# Minibinder design against a Chryseobacterium RelE/ParE family toxin

The target was a type II toxin-antitoxin system RelE/ParE family toxin from the Chryseobacterium group.

Target sequence: MLYFKVMKIEITPEFQAKLKRQIIYISQDKPLAAKNLSKLIYSEIRKNGNMAFKHKISKFFRSDQIRELIVKGSSIIYEIVRSENKIVVFGFHKWEEELRE

Starting binder: NRLIRIMHQFLRPNVTMLIKLAQRLIRVAKRKNTPEANKIEAEVEAVLRKVRALEAKANKKGLSKAQIDALEAEADKFQIELFALKKRLKKVQ

The predicted pose of the binder on its target:
Amino acid sequence: MLYFKVMKIEITPEFQAKLKRQIIYISQDKPLAAKNLSKLIYSEIRKNGNMAFKHKISKFFRSDQIRELIVKGSSIIYEIVRSENKIVVFGFHKWEEELRE
Amino acid sequence: NRLIRIMHQFLRPNVTMLIKLAQRLIRVAKRKNTPEANKIEAEVEAVLRKVRALEAKANKKGLSKAQIDALEAEADKFQIELFALKKRLKKVQ
């Protein structure tokens, strides 16, 4: 069995603030869906420690160490910091394509 | 320093997404061409002007963490406004 290096997950206050703002907006119409989305996003982030290199490289940055985790039409943006064996979740935004519907 | 730089780089894609959304809403509103759609188009155009002003601020060098946080909050406000306008526009025949 190969040794797997489990990465520490760091979530920035800036990501938390941005996500909270979006969740509050959704909750004005659909409070249960907003709560479930928030839980789903944090659950998917926690899973990411084992699969950080499997998600797509962000085309908005000049680094193959910045990846995007997609959850229900939203992008969670994180950086792989190999020297510290961690990922840093710092960004959140919705894709224009999700907005087409 | 590093986190500040990364967050500044993230701000630009956010602003680009807002501009693209506003432009799409303007195109949809023009195609519908009803009094209600024309009113919504004007509201979207007003938001787009503010987003372009935000873009100019986001392109400045040497922004502090507080300045970047303020610009991100402003971008979130415009996103909420544009999503509300999108909902209104979808209801127009």

All structures and outcomes here were computed, and none was confirmed by experiment.

## I80N

The I80N mutant, built from the starting design, was predicted to bind neither more strongly nor more weakly. In binder helix 3, Ile80 had rested against target Tyr25. Asparagine kept that contact and added a backbone hydrogen bond, while binder Lys87 lost its salt bridge to target Asp29. The start remained the current lead.

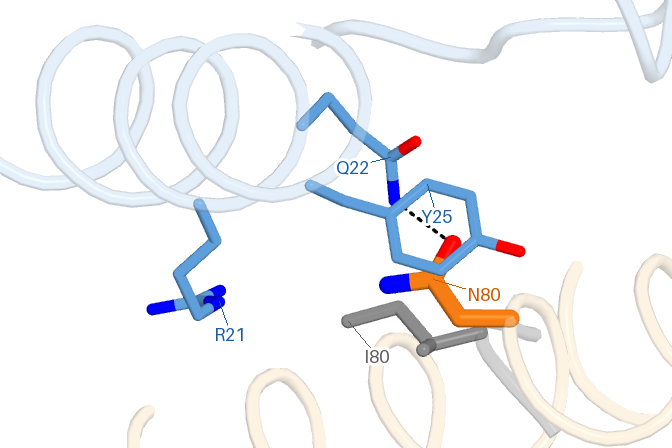
I80N beside target Arg21, Gln22 and Tyr25, with the old side chain gray, the new one orange and target residues blue. Throughout, dashed lines are the polar contacts of just the one model drawn; the text goes by what most predictions agree on, which may be fewer bonds.

## M7G

With M7G, predicted binding went down, and the change was dropped. Met7, in binder helix 1, had touched target Glu14, but the mutant could not be placed reliably. Glycine removes the side chain and tends to destabilize helices, and either effect may have mattered.

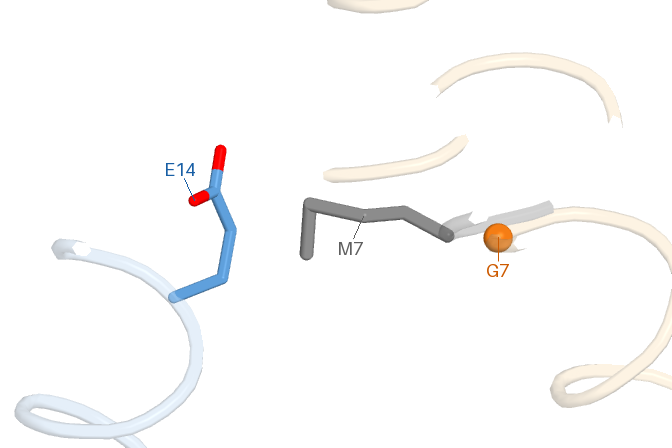
M7G with target Glu14.

## Q9Y

Making Q9Y gave a binder expected to bind worse, so glutamine stayed. In helix 1, it had lain against target Phe61. Tyrosine might seem a natural partner for that ring, yet no dependable binding arrangement emerged, perhaps because it was too bulky.

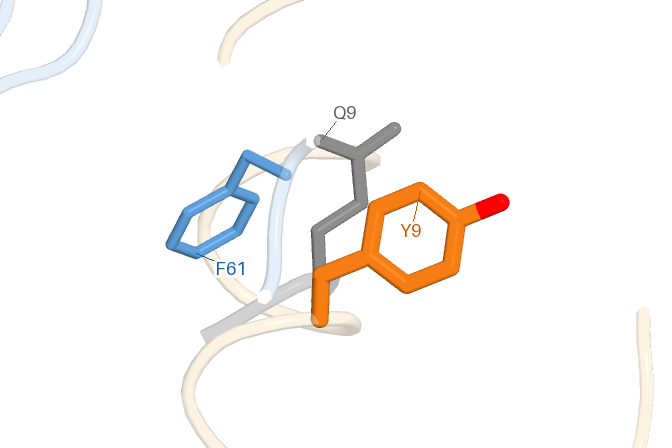
Q9Y with target Phe61.

## F10Y

With F10Y, the binder's modelled hold was essentially unchanged, and the current lead stood. Phe10, in helix 1, had reached target Lys18, Phe61, Ile77 and Phe90 through Phe92. Tyrosine retained only Phe61 and Ile77, though new binder contacts with target Glu97 and Leu99 may have compensated.

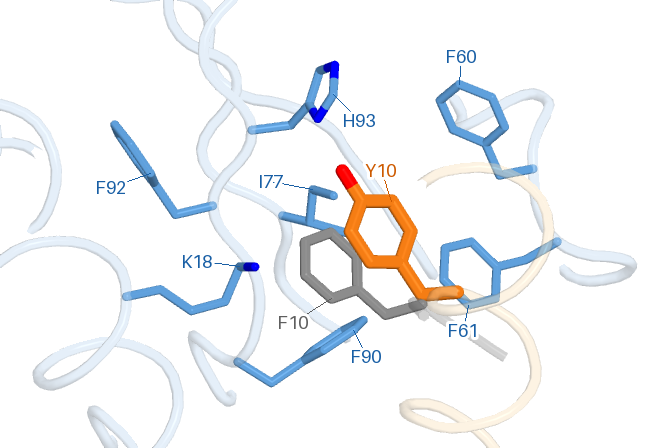
F10Y among target residues including Phe61, Ile77, Phe90 and Phe92.

## I6L

Computationally, the I6L mutant bound more favorably and became the current lead. Leucine preserved this helix 1 position's contacts with target Glu79 and Phe90 and also reached Ile66. It branches farther from the backbone than isoleucine, which plausibly suited this largely nonpolar strand surface.

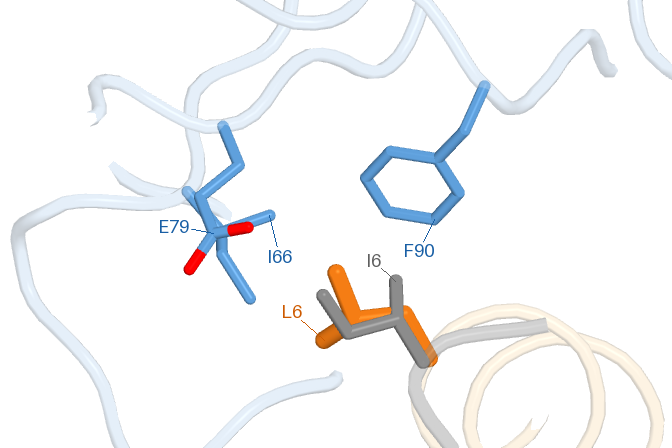
I6L with target Ile66, Glu79 and Phe90.

## L3M

The L3M mutant was predicted to be about as strong a binder as the current lead and was not kept. Early in helix 1, Leu3 had touched target Thr12 and Phe90, whereas methionine met only Phe90. Either nonpolar side chain apparently sufficed.

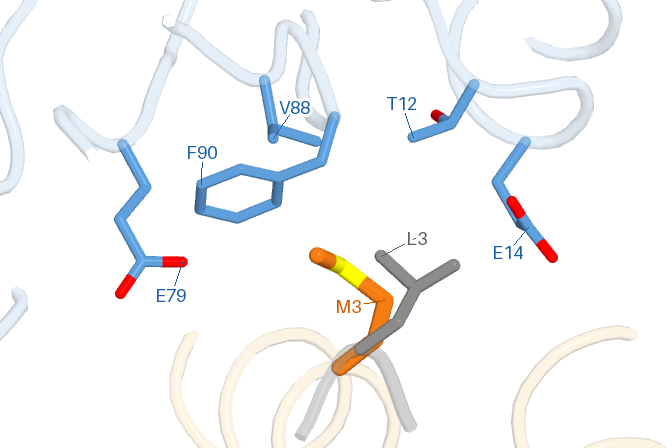
L3M near target Thr12, Val88 and Phe90.

## R2F/M7Y/F10I

Predicted binding fell sharply with R2F/M7Y/F10I, which was discarded. In binder helix 1, Arg2 had formed a salt bridge with target Glu79, Met7 had met Glu14, and Phe10 had nestled among Phe61, Ile77, Phe92 and His93. The mutant's placement was uncertain. Losing the charge pair or the central ring could have hurt, but no change was tested alone.

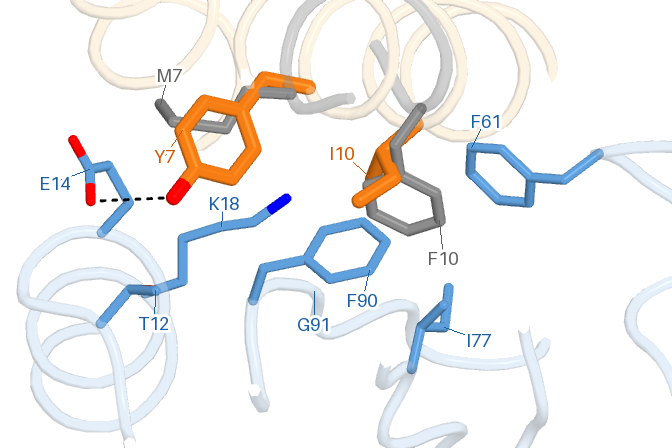
M7Y and F10I near target Glu14, Phe61, Ile77 and Phe90.

## N14H/D76N/F83Y

With N14H/D76N/F83Y made, the binder was expected to bind worse, and the current lead stayed. Asn14 in binder helix 1 had hydrogen-bonded to target His93. In helix 3, Asp76 had paired with target Lys18 and Arg21, and Phe83 had touched Glu96. The mutant yielded no trustworthy complex. Neutralizing Asp76 was a plausible cause, though inseparable from the other changes.

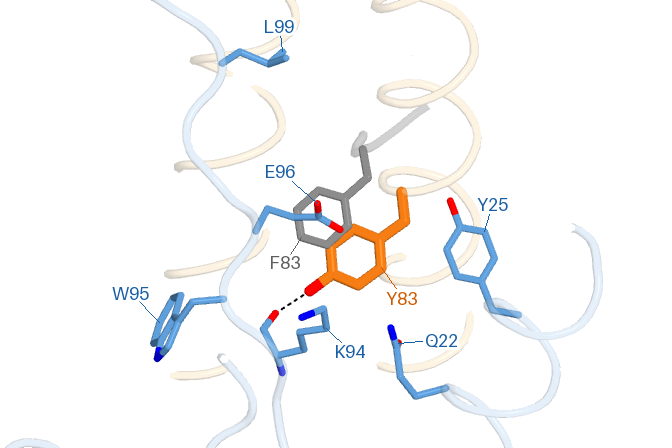
F83Y near target Tyr25, Glu96 and Leu99.

## I80N

When I80N was tried on the lead carrying I6L, the predicted grip stayed about the same, and the change was set aside. Asparagine again kept the contact with target Tyr25 and added a backbone hydrogen bond. Possibly offsetting this, binder Glu72 lost its salt bridge to target Lys18, and binder Gln79 its hydrogen bond to target Gln22.

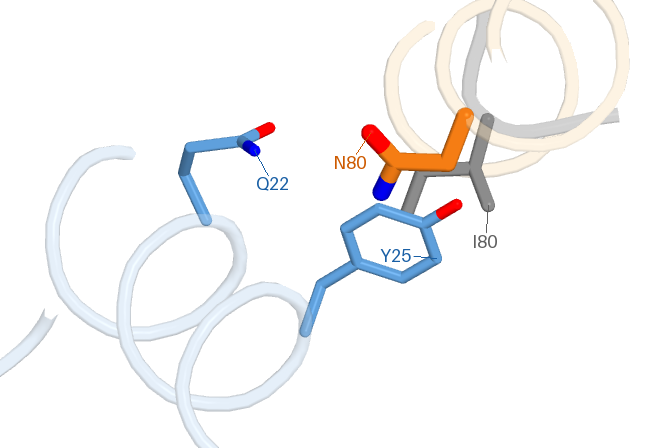
I80N with target Gln22 and Tyr25.

## K65R

In the computed comparison, K65R bound better and joined I6L in the current lead. Both lysine and arginine at this helix 3 position formed a salt bridge with target Glu14. Arginine's broad guanidinium group may have engaged the carboxylate more effectively. Binder Asp69 also gained contact with target Glu14, and binder Phe10 with target Gly91.

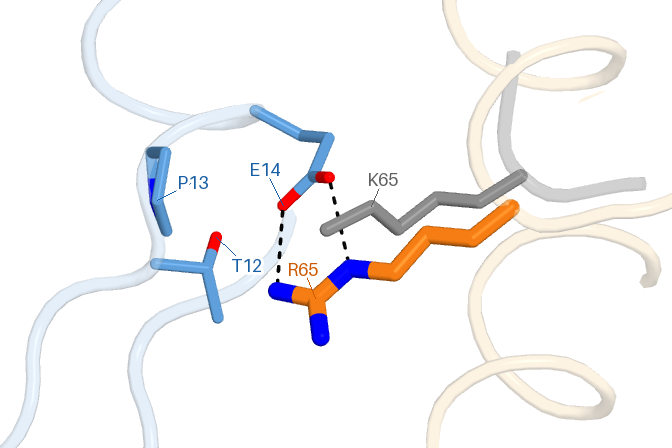
K65R with target Thr12, Pro13 and Glu14.

## F10K/A73K/I80K

Built from the current lead, F10K/A73K/I80K was predicted to be a far weaker binder and was rejected. Binder Phe10 had occupied the hydrophobic patch around target Phe61, Ile77 and Phe92, while Ala73 and Ile80 in helix 3 had met target Arg21 and Tyr25. No convincing complex was modelled. Burying a charge at position 10 or placing one beside Arg21 could each have been costly, but neither was isolated.

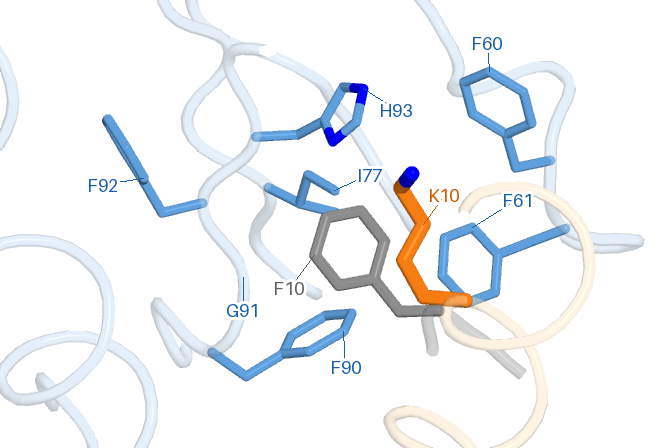
F10K among target residues including Phe61, Ile77 and Phe92.

## N14L

Computed binding declined with N14L, so asparagine was retained. Leucine still touched target His93 from helix 1 but could not reproduce the hydrogen bond, and binder Met17 lost contact with that histidine too. Binder Gln79 gained a hydrogen bond to it, apparently without making up the difference.

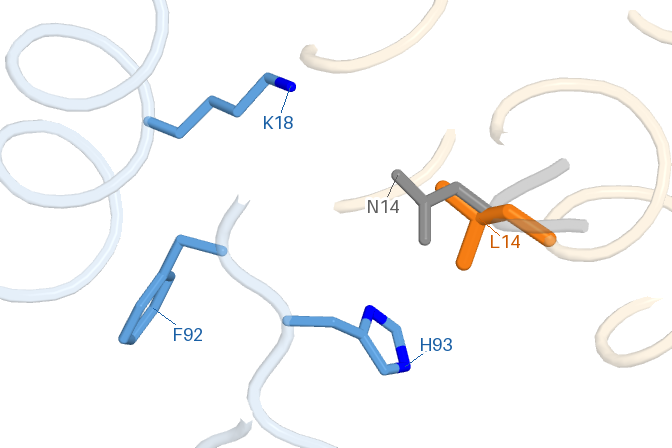
N14L with target Lys18, Phe92 and His93.

## P13I

Making P13I gave a binder predicted to bind better, and it became the current lead. Pro13 had touched target Phe60, while isoleucine reached both Phe60 and Phe61. Better coverage of these loop rings, or removing a proline from helix 1, could explain the gain. It came despite the loss of binder Asn14's hydrogen bond to target His93, so that bond seemed dispensable here.

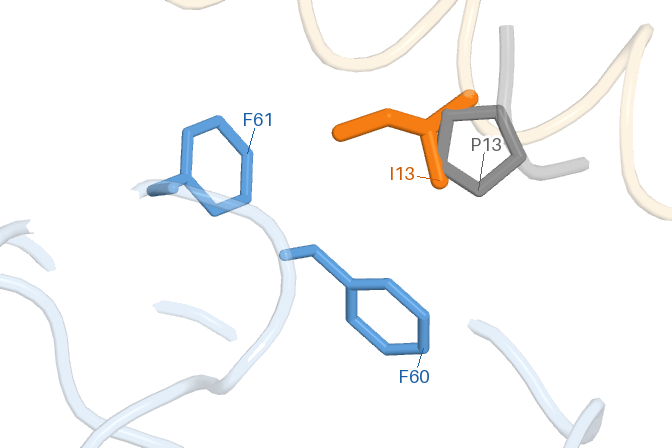
P13I with target Phe60 and Phe61.

## E72Q/I80N/F83S

With E72Q/I80N/F83S, the modelled hold tightened, and all three helix 3 changes entered the current lead. Binder Gln72 stayed against target Lys18 without glutamate's salt bridge. Asn80 added its backbone hydrogen bond to target Tyr25, and Ser83 exchanged phenylalanine's contact with target Glu98 for a hydrogen bond to Glu96. Binder Asn14 and Met17 also regained target His93.

A small hydroxyl group plausibly suited the acidic target loop, but no single change could be credited. I80N alone had made little difference in earlier leads.

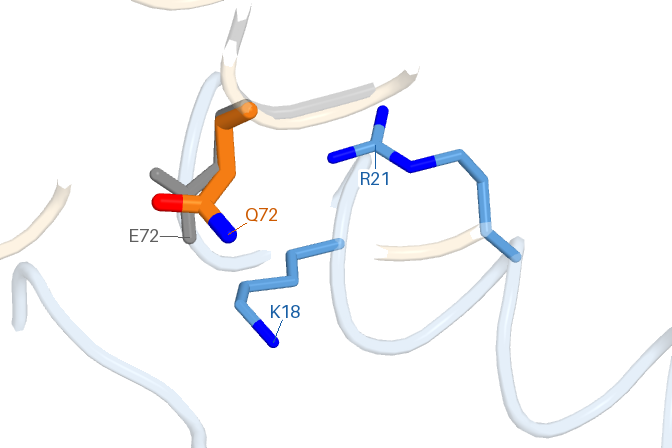
E72Q with target Lys18 and Arg21.

## N33G

Computationally, N33G bound comparably to the current lead and was not adopted. Neither residue at this binder loop position made lasting contact with the target. Binder Leu25 lost target Leu99 and binder Lys90 lost its salt bridge to target Glu97, at no evident cost.

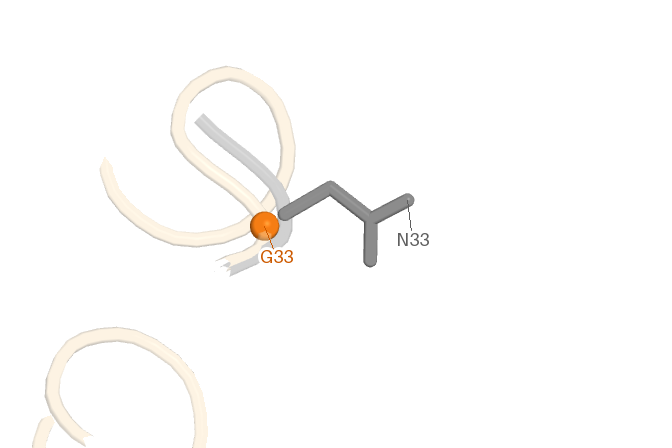
N33G, with no target residue close enough to be drawn.

## M17L

The M17L mutant was predicted to be neither stronger nor weaker than the current lead, so methionine remained. From helix 1 it had touched target Phe60, His93 and Trp95. The shorter leucine missed Phe60 but kept the others, which was apparently enough.

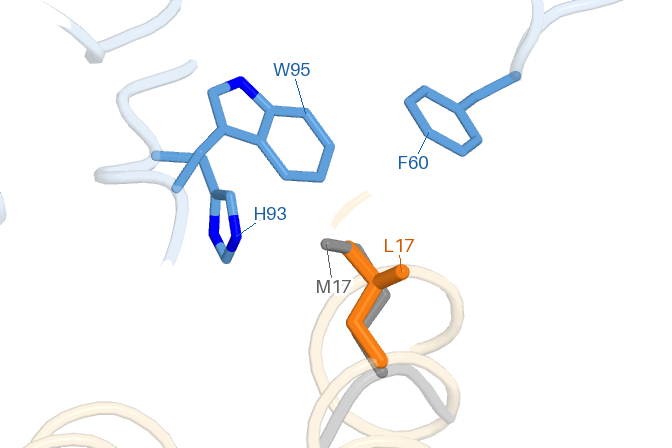
M17L with target Phe60, His93 and Trp95.

## The final design

The best design overall carried I6L/P13I/K65R/E72Q/I80N/F83S. It was predicted to bind far better than the start, with a confidently modelled interface.

Final binder: NRLIRLMHQFLRINVTMLIKLAQRLIRVAKRKNTPEANKIEAEVEAVLRKVRALEAKANKKGLSRAQIDALQAEADKFQNELSALKKRLKKVQ

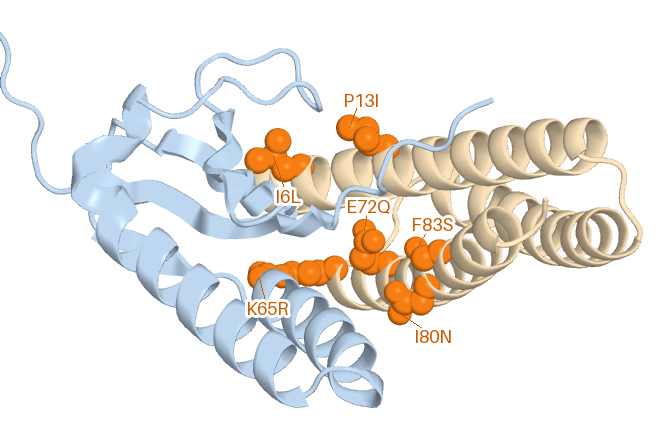
The final complex, with the target pale blue, the binder pale orange and side chains differing from the start as orange spheres.

## What the target wanted

The predictions favored a nonpolar face on binder helix 1: Leu6 against target Ile66 and Phe90, an aromatic residue at position 10 near target Ile77 and Phe92, and Ile13 against target Phe60. Methionine and leucine served about equally at binder positions 3 and 17.

Around this core, the preferred models paired binder Arg2 with target Glu79, Arg65 with Glu14, Asp76 with Lys18 and Arg21, and Asn14 with His93. Of these, only Arg65 and Asn14 were supported by single changes. The neutral polar residues at binder positions 72, 80 and 83 were favored as a set.

The predictions argued against glycine at binder position 7, tyrosine at 9 and leucine at 14. Combinations that removed the ring at position 10 or the charge at 76 also fared poorly, although the responsible changes remained unresolved.